How does a protein take hold of a surface where greasy side chains lie right beside charged ones? It has to cover the nonpolar patches closely while leaving each polar group either a partner or access to water. That is the problem at this largely helical site on an HD-GYP domain-containing protein from Paenibacillaceae, and our binder is a nanobody.

Here is the target: MKVSNALTSFQSSQTMVETLAANKWMGFLRNKDLDTYRHCLRVANMSKKVAAVFQLAPHVSDNLITGCFLHDLGKIMIPSDVLLQKGSLDYKQWFLVRMHPQLGAELLEHMPNIDREIIDVVRYHHERWDGNGYPEGLSREQIPFLARICAIIDAFDCMISNQPYRGAMSAEEAKNELIRNSGTQFDSRLVPPILDCLK

And here is the starting nanobody: EVQLVESGGGLVQAGGSLRLFCAASGFPVKNSILAWLRQAPGKRREWVALILFSGTKLYADSVKDRFTISRDNAKNTVSLQMNSLKPEDTAIYFCARLSPGTPALWGQGTQVTVSS

Here is the predicted structure of the unmutated complex.
């Protein structure tokens, strides 16, 4: 899948300016943390299939895909010695990593004419259906719909990818984990149709 | 040319208050994300507070409701008001500027010692 295909769907002059600025910042992410950049590309690609299954209107679909691509943007603000640390993190260092949704949203809010739905995906993709997420502890339908979708896709990709602290799960193990956390971490109504896209 | 200089540290009794200042040179604080961190002896540096572009303030759970970060654009400073201090707050406190795509700018630090 080419990132350029997703980006060219925004070819008004104002949309082009916003896309170029976001690409510059995602370029910083690529240089800083290539694995996270590639993760963002995979999550965006999977979100295309999910948007089709939910029959989202074209602009809503574009907002989901763009939000998924940008969801970890805020990591460009976190010092590399914290972000890329190997081994276990101190509990208090974890606080800093948990700020990336708010940092990313702040960067995007300074861009003219960026759709609020995109910012909402970036800000809230770590909220949990049960209200034990971050940054605001939103629960259930308080969490923007597109952010609830992003959370499931993000978790799936993280589980099937190698991490500094553990090896990758199989796709079947990751799907079972999504099912086990349906109704707690994830919106239970969204898990089954999204699982069908992840085959 | 571009630097951060902390001040206002010192010795204070538990339950007391202290205000730290961070003076910025070579860039405006109003257009920056600024932070306070601290490092206790033998421990890793930890985040204490941030002030974002919007003025939104974020705090570590351990200092929430006791510490307040503020930005003074006219004086080009950031401050940290620390109330209800505990011996656990003893540390060197650092001011930092976060910027996209560049390393964080750090100050030299100021010592805060809270006696029981």
């Amino acid at each position: 899948m080419k990132v350029s295909n997703a980006l060219t769907s925004f070819q008004s002059s104002q949309t082009m300016v916003e896309t170029l600025a976001a690409n510059k910042w995602m370029g910083f992410l690529r240089n800083k943390d290539l694995d996270t950049y590639r993760h963002c590309l995979r999550v965006a690609n999977m979100s295309k299939k999910v948007a089709a299954v939910f029959q989202l209107a074209p602009h809503v679909s574009d907002n989901l895909i763009t939000g998924c691509f940008l969801h970890d943007l805020g990591k460009i603000m976190i010092p590399s010695d914290v972000l890329l640390q190997k081994g276990s993190l101190d509990y208090k260092q974890w606080f800093l990593v948990r700020m990336h949704p708010q940092l990313g949203a702040e960067l995007l809010e300074h861009m003219p004419n960026i759709d609020r739905e995109i910012i909402d995906v970036v800000r809230y993709h770590h909220e949990r259906w049960d209200g034990n997420g971050y940054p605001e502890g939103l629960s259930r339908e308080q969490i923007p719909f597109l952010a609830r979708i992003c959370a499931i896709i993000d978790a799936f990709d993280c589980m099937i990818s190698n991490q500094p602290y553990r090896g990758a799960m199989s796709a079947e193990e990751a799907k079972n984990e999504l099912i086990r956390n349906s109704g707690t971490q994830f919106d239970s109504r969204l898990v089954p149709p999204i699982l069908d896209c992840l085959k | 040319e571009v630097q951060l200089v902390e001040s206002g540290g010192g010795l204070v009794q538990a339950g007391g208050s202290l205000r730290l200042f961070c003076a910025a040179s070579g860039f405006p604080v109003k257009n920056s994300i600024l932070a306070w961190l601290r490092q206790a002896p033998g421990k890793r540096r930890e985040w204490v507070a941030l002030i974002l572009f919007s003025g939104t303030k974020l705090y570590a759970d351990s200092v929430k409701d006791r510490f307040t970060i503020s930005r003074d654009n006219a004086k080009n400073t950031v401050s940290l008001q620390m109330n209800s201090l505990k011996p656990e707050d003893t540390a060197i406190y650092f001011c930092a500027r976060l910027s996209p795509g560049t390393p964080a700018l750090w100050g030299q630090g100021t010592q805060v010692t809270v006696s029981s």

Every structure and outcome we discuss is a model's prediction, and none has been checked by experiment. Residues are numbered sequentially along each chain, without an antibody numbering scheme. Each design is made from, and compared with, the best one so far, which we call the current lead.

## Positions 50 and 54

We begin in the binder's CDR2, changing leucine 50 to phenylalanine and serine 54 to glycine. Leu50 only grazes the target's Met99 and Leu103, while Ser54 hydrogen bonds to the target's Glu106 through both backbone and side chain.

The calculation disfavors the pair, so we keep the starting design. No reliable bound structure emerges. Losing the serine hydroxyl could be costly, and so could fitting in a ring, but we cannot separate the two.

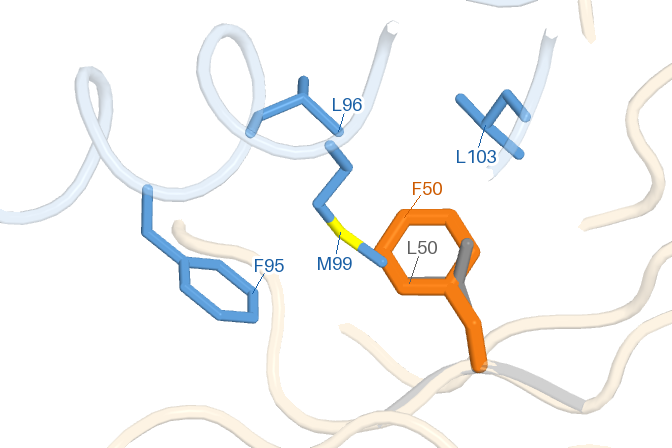
Leucine 50 to phenylalanine, overlaid on the earlier pose, with the old side chain gray, the new one orange, and target Phe95, Leu96, Met99 and Leu103 blue. Each close-up shows one of several predicted models, with close polar atoms joined by dashes; the description keeps to bonds found in a majority of the models.

## Positions 52 and 99

Next come leucine 52 to lysine in CDR2 and serine 99 to methionine in CDR3. Leu52 rests against the target's Glu106, and Ser99 brushes its Ile76 and Met77.

This design is strongly disfavored, and the model cannot place it with confidence. You might expect lysine to pair with the glutamate, but any such attraction apparently fails to offset lost leucine packing, added bulk at 99, or both.

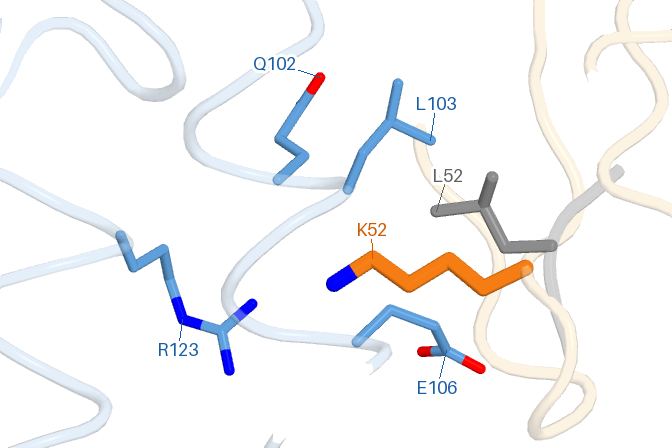
Leucine 52 to lysine, with target Gln102, Leu103, Glu106 and Arg123.

## An aromatic ring at 100

Now take proline 100 to phenylalanine. This CDR3 proline sits against a nonpolar patch formed by the target's Ile76, Met77 and Leu107.

The calculation disfavors the replacement heavily and gives no dependable pose. Proline is compact and restrains the backbone, so a likely reading is that the patch needs that shape, and hydrophobicity alone is insufficient.

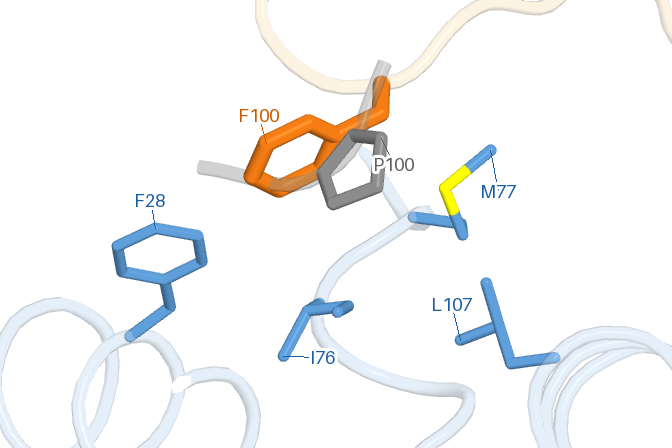
Proline 100 to phenylalanine, with target Phe28, Ile76, Met77 and Leu107.

## An isomer at 52

What about leucine 52 to isoleucine? The CDR2 side chain that lies against the target's Glu106 keeps its atoms and moves its branch point.

The result is strongly disfavored, with no convincing placement on the target. Isoleucine branches next to the backbone, which may crowd the loop or spoil its fit against the helix.

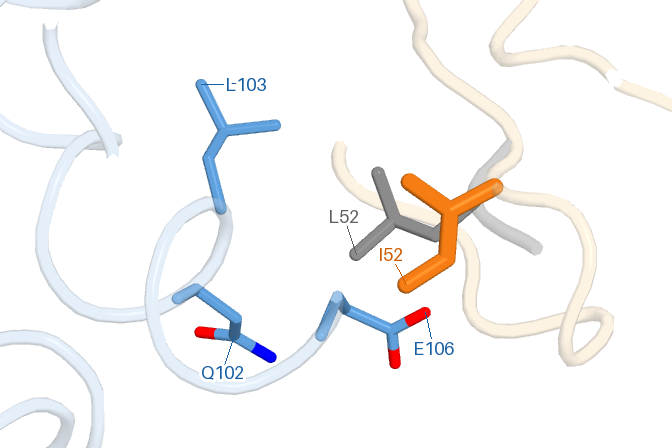
Leucine 52 to isoleucine, overlaid on the earlier pose, with target Gln102, Leu103 and Glu106.

## Position 53

One step along CDR2, we change phenylalanine 53 to methionine. Phe53 packs against the target's Glu106, Leu107 and His110, and its backbone hydrogen bonds to Glu106.

The calculation strongly favors this design, and it becomes the current lead. Met53 keeps the backbone bond and the packing with Glu106 and His110, but gives up Leu107. Meanwhile, the binder's Leu50 settles against the target's Phe95 and Leu96. Perhaps a flexible side chain lets the whole binding face seat better than a rigid ring does.

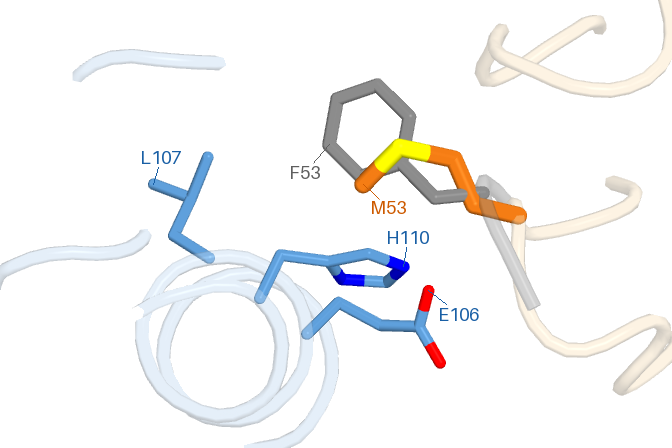
Phenylalanine 53 to methionine, with target Glu106, Leu107 and His110.

## Position 56

With Met53 in place, we try threonine 56 to lysine. This CDR2 threonine makes only glancing contact with the target's Gln102.

The replacement is favored, and Lys56 joins the current lead. Its own surroundings do not explain why, since it lies near the target's Arg123, another positive charge. Elsewhere, though, the binder's framework Arg45 gains a salt bridge to target Asp81 and a backbone hydrogen bond to target Gln93, and CDR3 Leu98 meets target Pro79. The benefit may therefore be indirect.

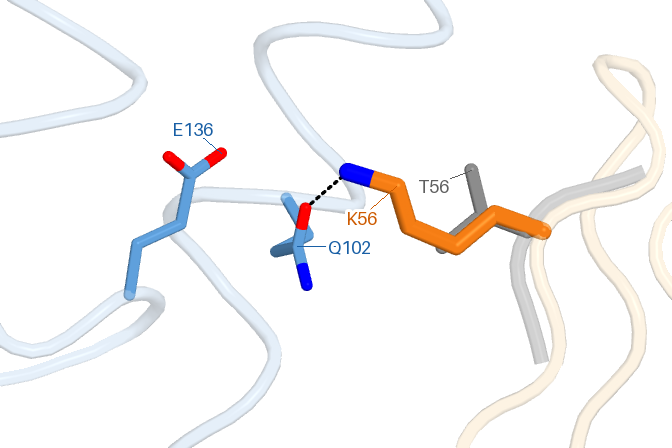
Threonine 56 to lysine, with target Gln102 and Glu136.

## Positions 58 and 102

Here we combine leucine 58 to tyrosine in CDR2 with threonine 102 to glutamate in CDR3. Leu58 lies across the target's Phe95, Met99 and Gln102, whereas the binder's Thr102 has no lasting target contact.

The calculation favors the pair, and both replacements are carried forward. Tyr58 touches the same residues as the leucine, and Glu102 still has no steady partner. A broad ring may cover that surface better, but the added charge could also matter, so neither gets the credit alone.

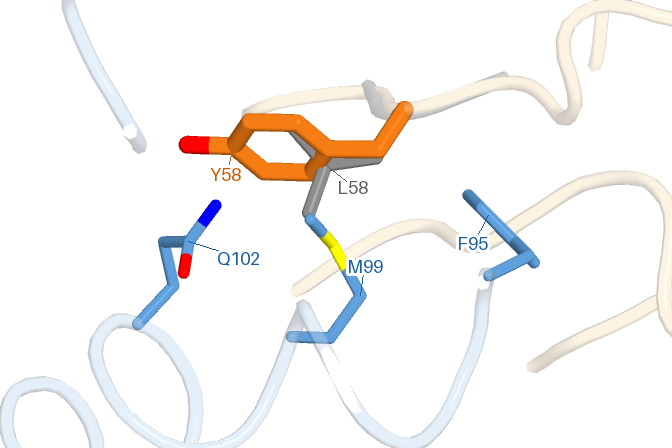
Leucine 58 to tyrosine, with target Phe95, Met99 and Gln102.

## Glycine at 52

We now change leucine 52 to glycine, removing the side chain that leans on the target's Glu106.

This is disfavored by a wide margin. Gly52 hardly reaches Glu106, and the binder shifts. Its Tyr58 picks up a hydrogen bond to that glutamate, but Ile33 leaves target Leu103, Leu50 leaves target Phe95, and Arg45 loses its salt bridge to target Asp81. Together with the isoleucine result, this suggests that leucine's particular shape helps position the wider interface.

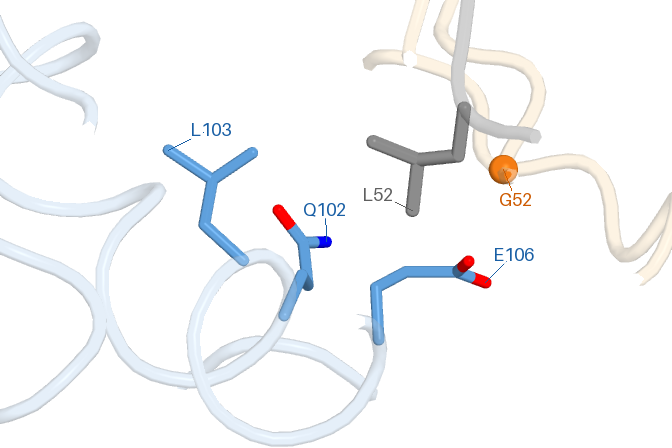
Leucine 52 to glycine, with target Gln102, Leu103 and Glu106.

## An amide at 100

Consider proline 100 to asparagine. In the current lead, this CDR3 proline nestles against the target's Ile76 and Met77.

The calculation strongly disfavors it. The binder moves, with Asn100 now hydrogen bonding to the backbone of target Ala57 and touching target Val60. The binder's Ile33, Arg45 and Leu50 lose their respective contacts with Met77, Asp81 and Phe95. Since both aromatic and polar substitutes fare badly, proline's small, rigid ring is probably what matters.

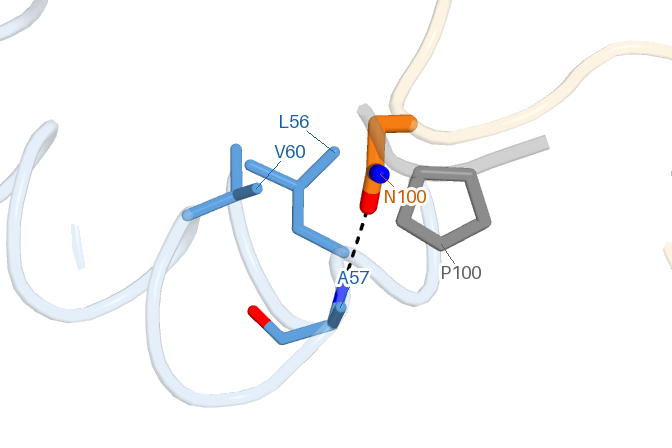
Proline 100 to asparagine, with the old binder overlaid on the new pose beside target Leu56, Ala57 and Val60.

## Position 59

Back in CDR2, tyrosine 59 to phenylalanine removes a hydroxyl from a residue that skims the target's Phe95.

The calculation is essentially indifferent, and we keep Tyr59. Phe59 makes the same faint contact, so the hydroxyl seems to contribute little.

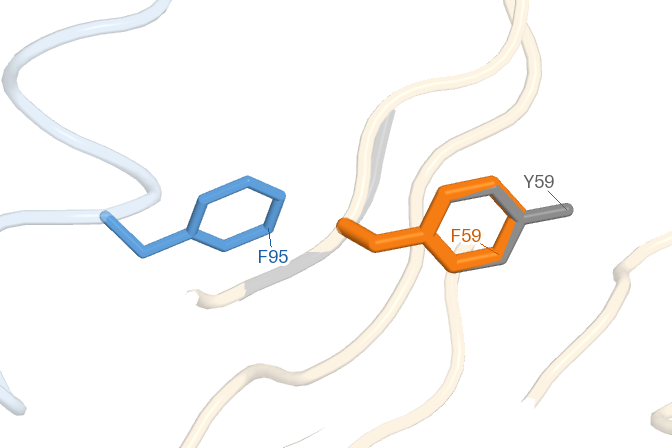
Tyrosine 59 to phenylalanine, with target Phe95.

## Phenylalanine at 58

Next door, we make tyrosine 58 to phenylalanine. This ring covers the target's Phe95, Met99 and Gln102.

The design is neither favored nor disfavored, so Tyr58 stays. Phenylalanine preserves those contacts, which suggests that the ring does the packing and the hydroxyl is dispensable.

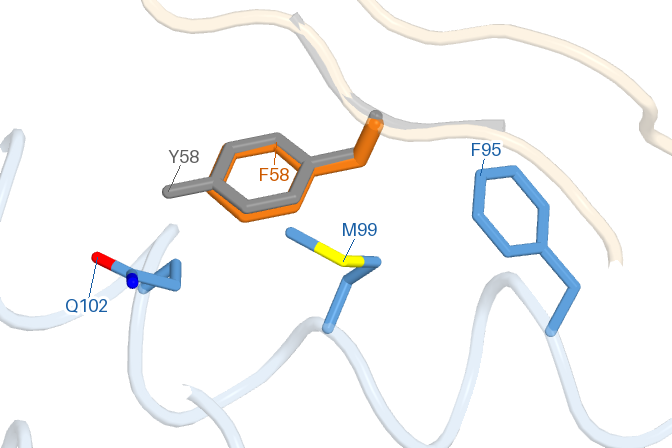
Tyrosine 58 to phenylalanine, with target Phe95, Met99 and Gln102.

## Position 33

We turn to CDR1 for isoleucine 33 to tyrosine. Ile33 is in contact with the target's Met77 and Leu103, both nonpolar.

This replacement is heavily disfavored, and no trustworthy complex comes out. Tyrosine is plausibly too large for the space, or it brings a hydroxyl where nothing can pair with it.

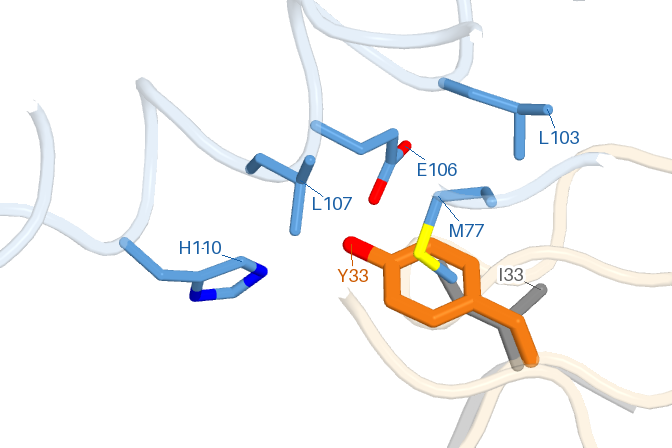
Isoleucine 33 to tyrosine, with target Met77, Leu103, Glu106, Leu107 and His110.

## Positions 101 and 104

In CDR3, we pair glycine 101 to isoleucine with alanine 104 to tryptophan. Gly101 shares a backbone-to-backbone hydrogen bond with the target's Ile76, and Ala104 just reaches its Pro79.

The calculation strongly disfavors the combination. New contacts do appear: Ile101 and Pro100 meet target Phe28, Trp104 covers target Ile78 and Pro79, and the binder's Glu46 and Lys56 form salt bridges with Lys92 and Glu136, respectively. But the backbone bond to Ile76 is gone, as are the links from binder Ile33, Arg45 and Leu50 to Met77, Asp81 and Phe95. The added bulk seems to displace more valuable contacts, though we cannot say which replacement is responsible.

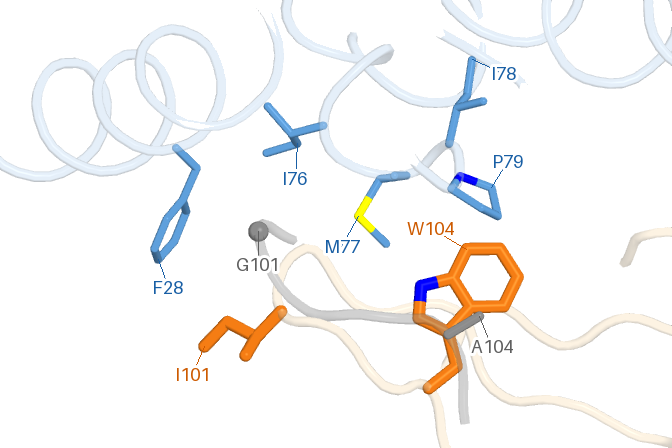
Glycine 101 to isoleucine and alanine 104 to tryptophan, with target Phe28, Ile76, Met77, Ile78 and Pro79.

## Position 32

Now we try serine 32 to alanine, at a CDR1 position with no persistent target contact.

It comes out about level with the current lead, which we retain. Ala32 finds no partner either, and the loop apparently manages without the hydroxyl.

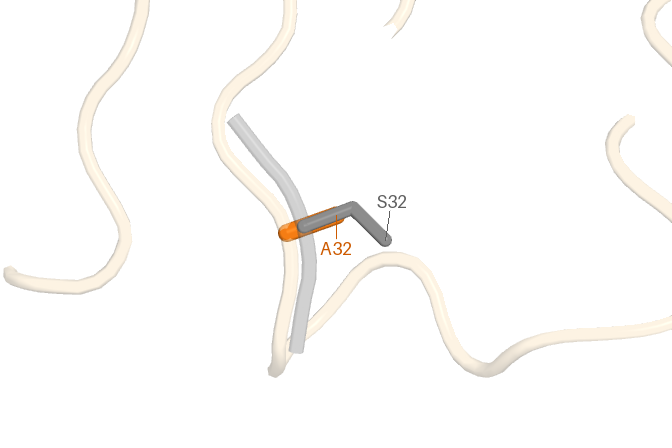
Serine 32 to alanine, with no target residue near enough to draw.

## Position 28

Proline 28 to threonine relaxes a backbone restraint in CDR1, where the proline makes no steady contact with the target.

The calculation shows no real preference, and Pro28 remains. Threonine also stays unengaged, so this proline's rigidity appears to matter little to the interface.

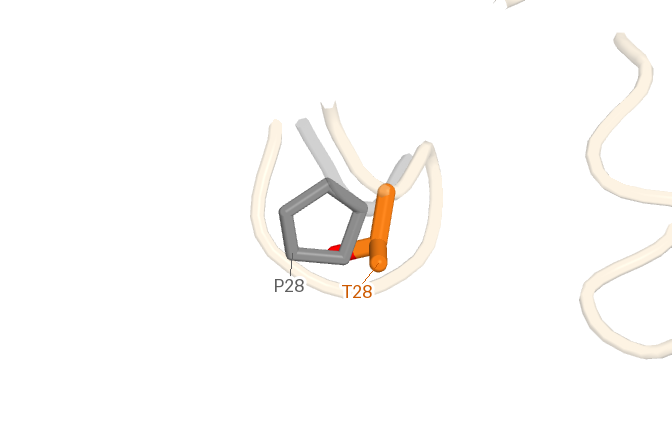
Proline 28 to threonine, with no target residue within drawing range.

## Position 31

Also in CDR1, we change asparagine 31 to serine. Asn31 has no regular partner on the target.

The outcome is much the same as for the current lead, and the replacement is not kept. Ser31 gains no stable contact, as we might expect if both polar side chains mostly face water.

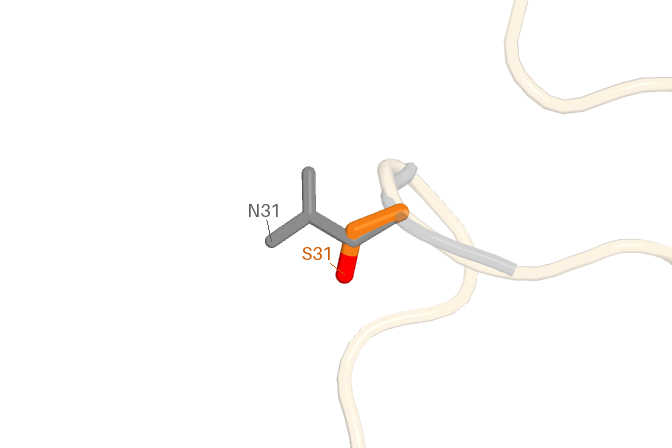
Asparagine 31 to serine, with no target residue close enough to show.

## A charge at 99

Serine 99 to glutamate puts a negative charge in CDR3, where the serine lightly touches the target's Ile76 and Met77.

The calculation neither favors nor disfavors it, and Ser99 stays. Glu99 keeps the same light touch, while binder Pro100 gains target Phe28 and binder Ile33 loses target Met77, changes that may offset each other. This tolerance hints that lysine 52 is the greater problem in our earlier pairing with methionine 99, although that methionine is never tested alone.

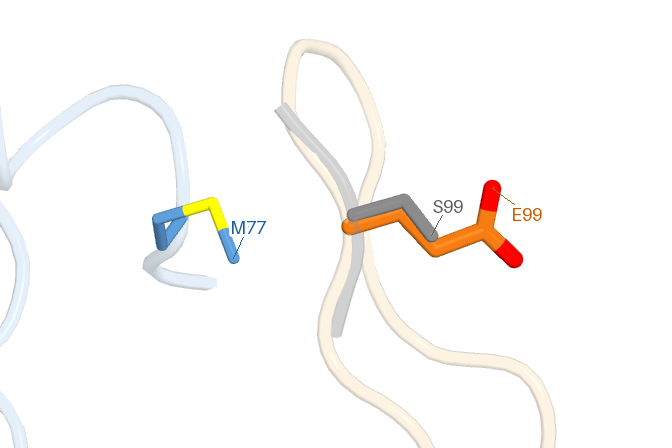
Serine 99 to glutamate, with target Met77.

## What this target wants

The best design overall carries phenylalanine 53 to methionine, threonine 56 to lysine, leucine 58 to tyrosine and threonine 102 to glutamate. The calculation strongly favors it over the start, and its interface is predicted with confidence.

Its sequence is: EVQLVESGGGLVQAGGSLRLFCAASGFPVKNSILAWLRQAPGKRREWVALILMSGKKYYADSVKDRFTISRDNAKNTVSLQMNSLKPEDTAIYFCARLSPGEPALWGQGTQVTVSS

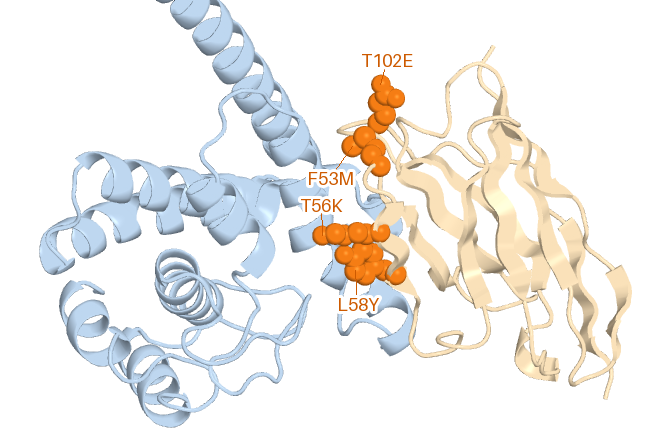
The whole final complex, with the target pale blue, the binder pale orange, and side chains that differ from the start as orange spheres.

The predictions favor a CDR2 fitted closely around the target's Glu106: leucine at 52 for packing, methionine over phenylalanine at 53, and hydrogen bonds from the backbone at 53 and from Ser54. Against the target's Phe95 and Met99, the favored design places Leu50 and an aromatic ring at 58, where tyrosine and phenylalanine serve about equally. Lysine at 56 is favored for uncertain reasons, and the gain from Tyr58 cannot be separated from that of Glu102.

Around the target's Ile76 and Met77, the predictions favor compact, nonpolar Ile33 and Pro100, with Gly101 supplying a backbone hydrogen bond. The framework takes part too, although it is never varied here: Trp47 lies against target Pro79 and Leu96, Arg44 bonds to target Gln85, and Arg45 pairs with target Asp81.

Binder positions 28, 31, 32, 59 and 99 accept the single replacements tried, without benefit. What the predictions tell us to avoid is reshaping or removing the Leu52 side chain, replacing Pro100, putting a large ring at 33, or enlarging 101 and 104 together. At this site they favor side chains that fit and leave the surrounding contacts intact.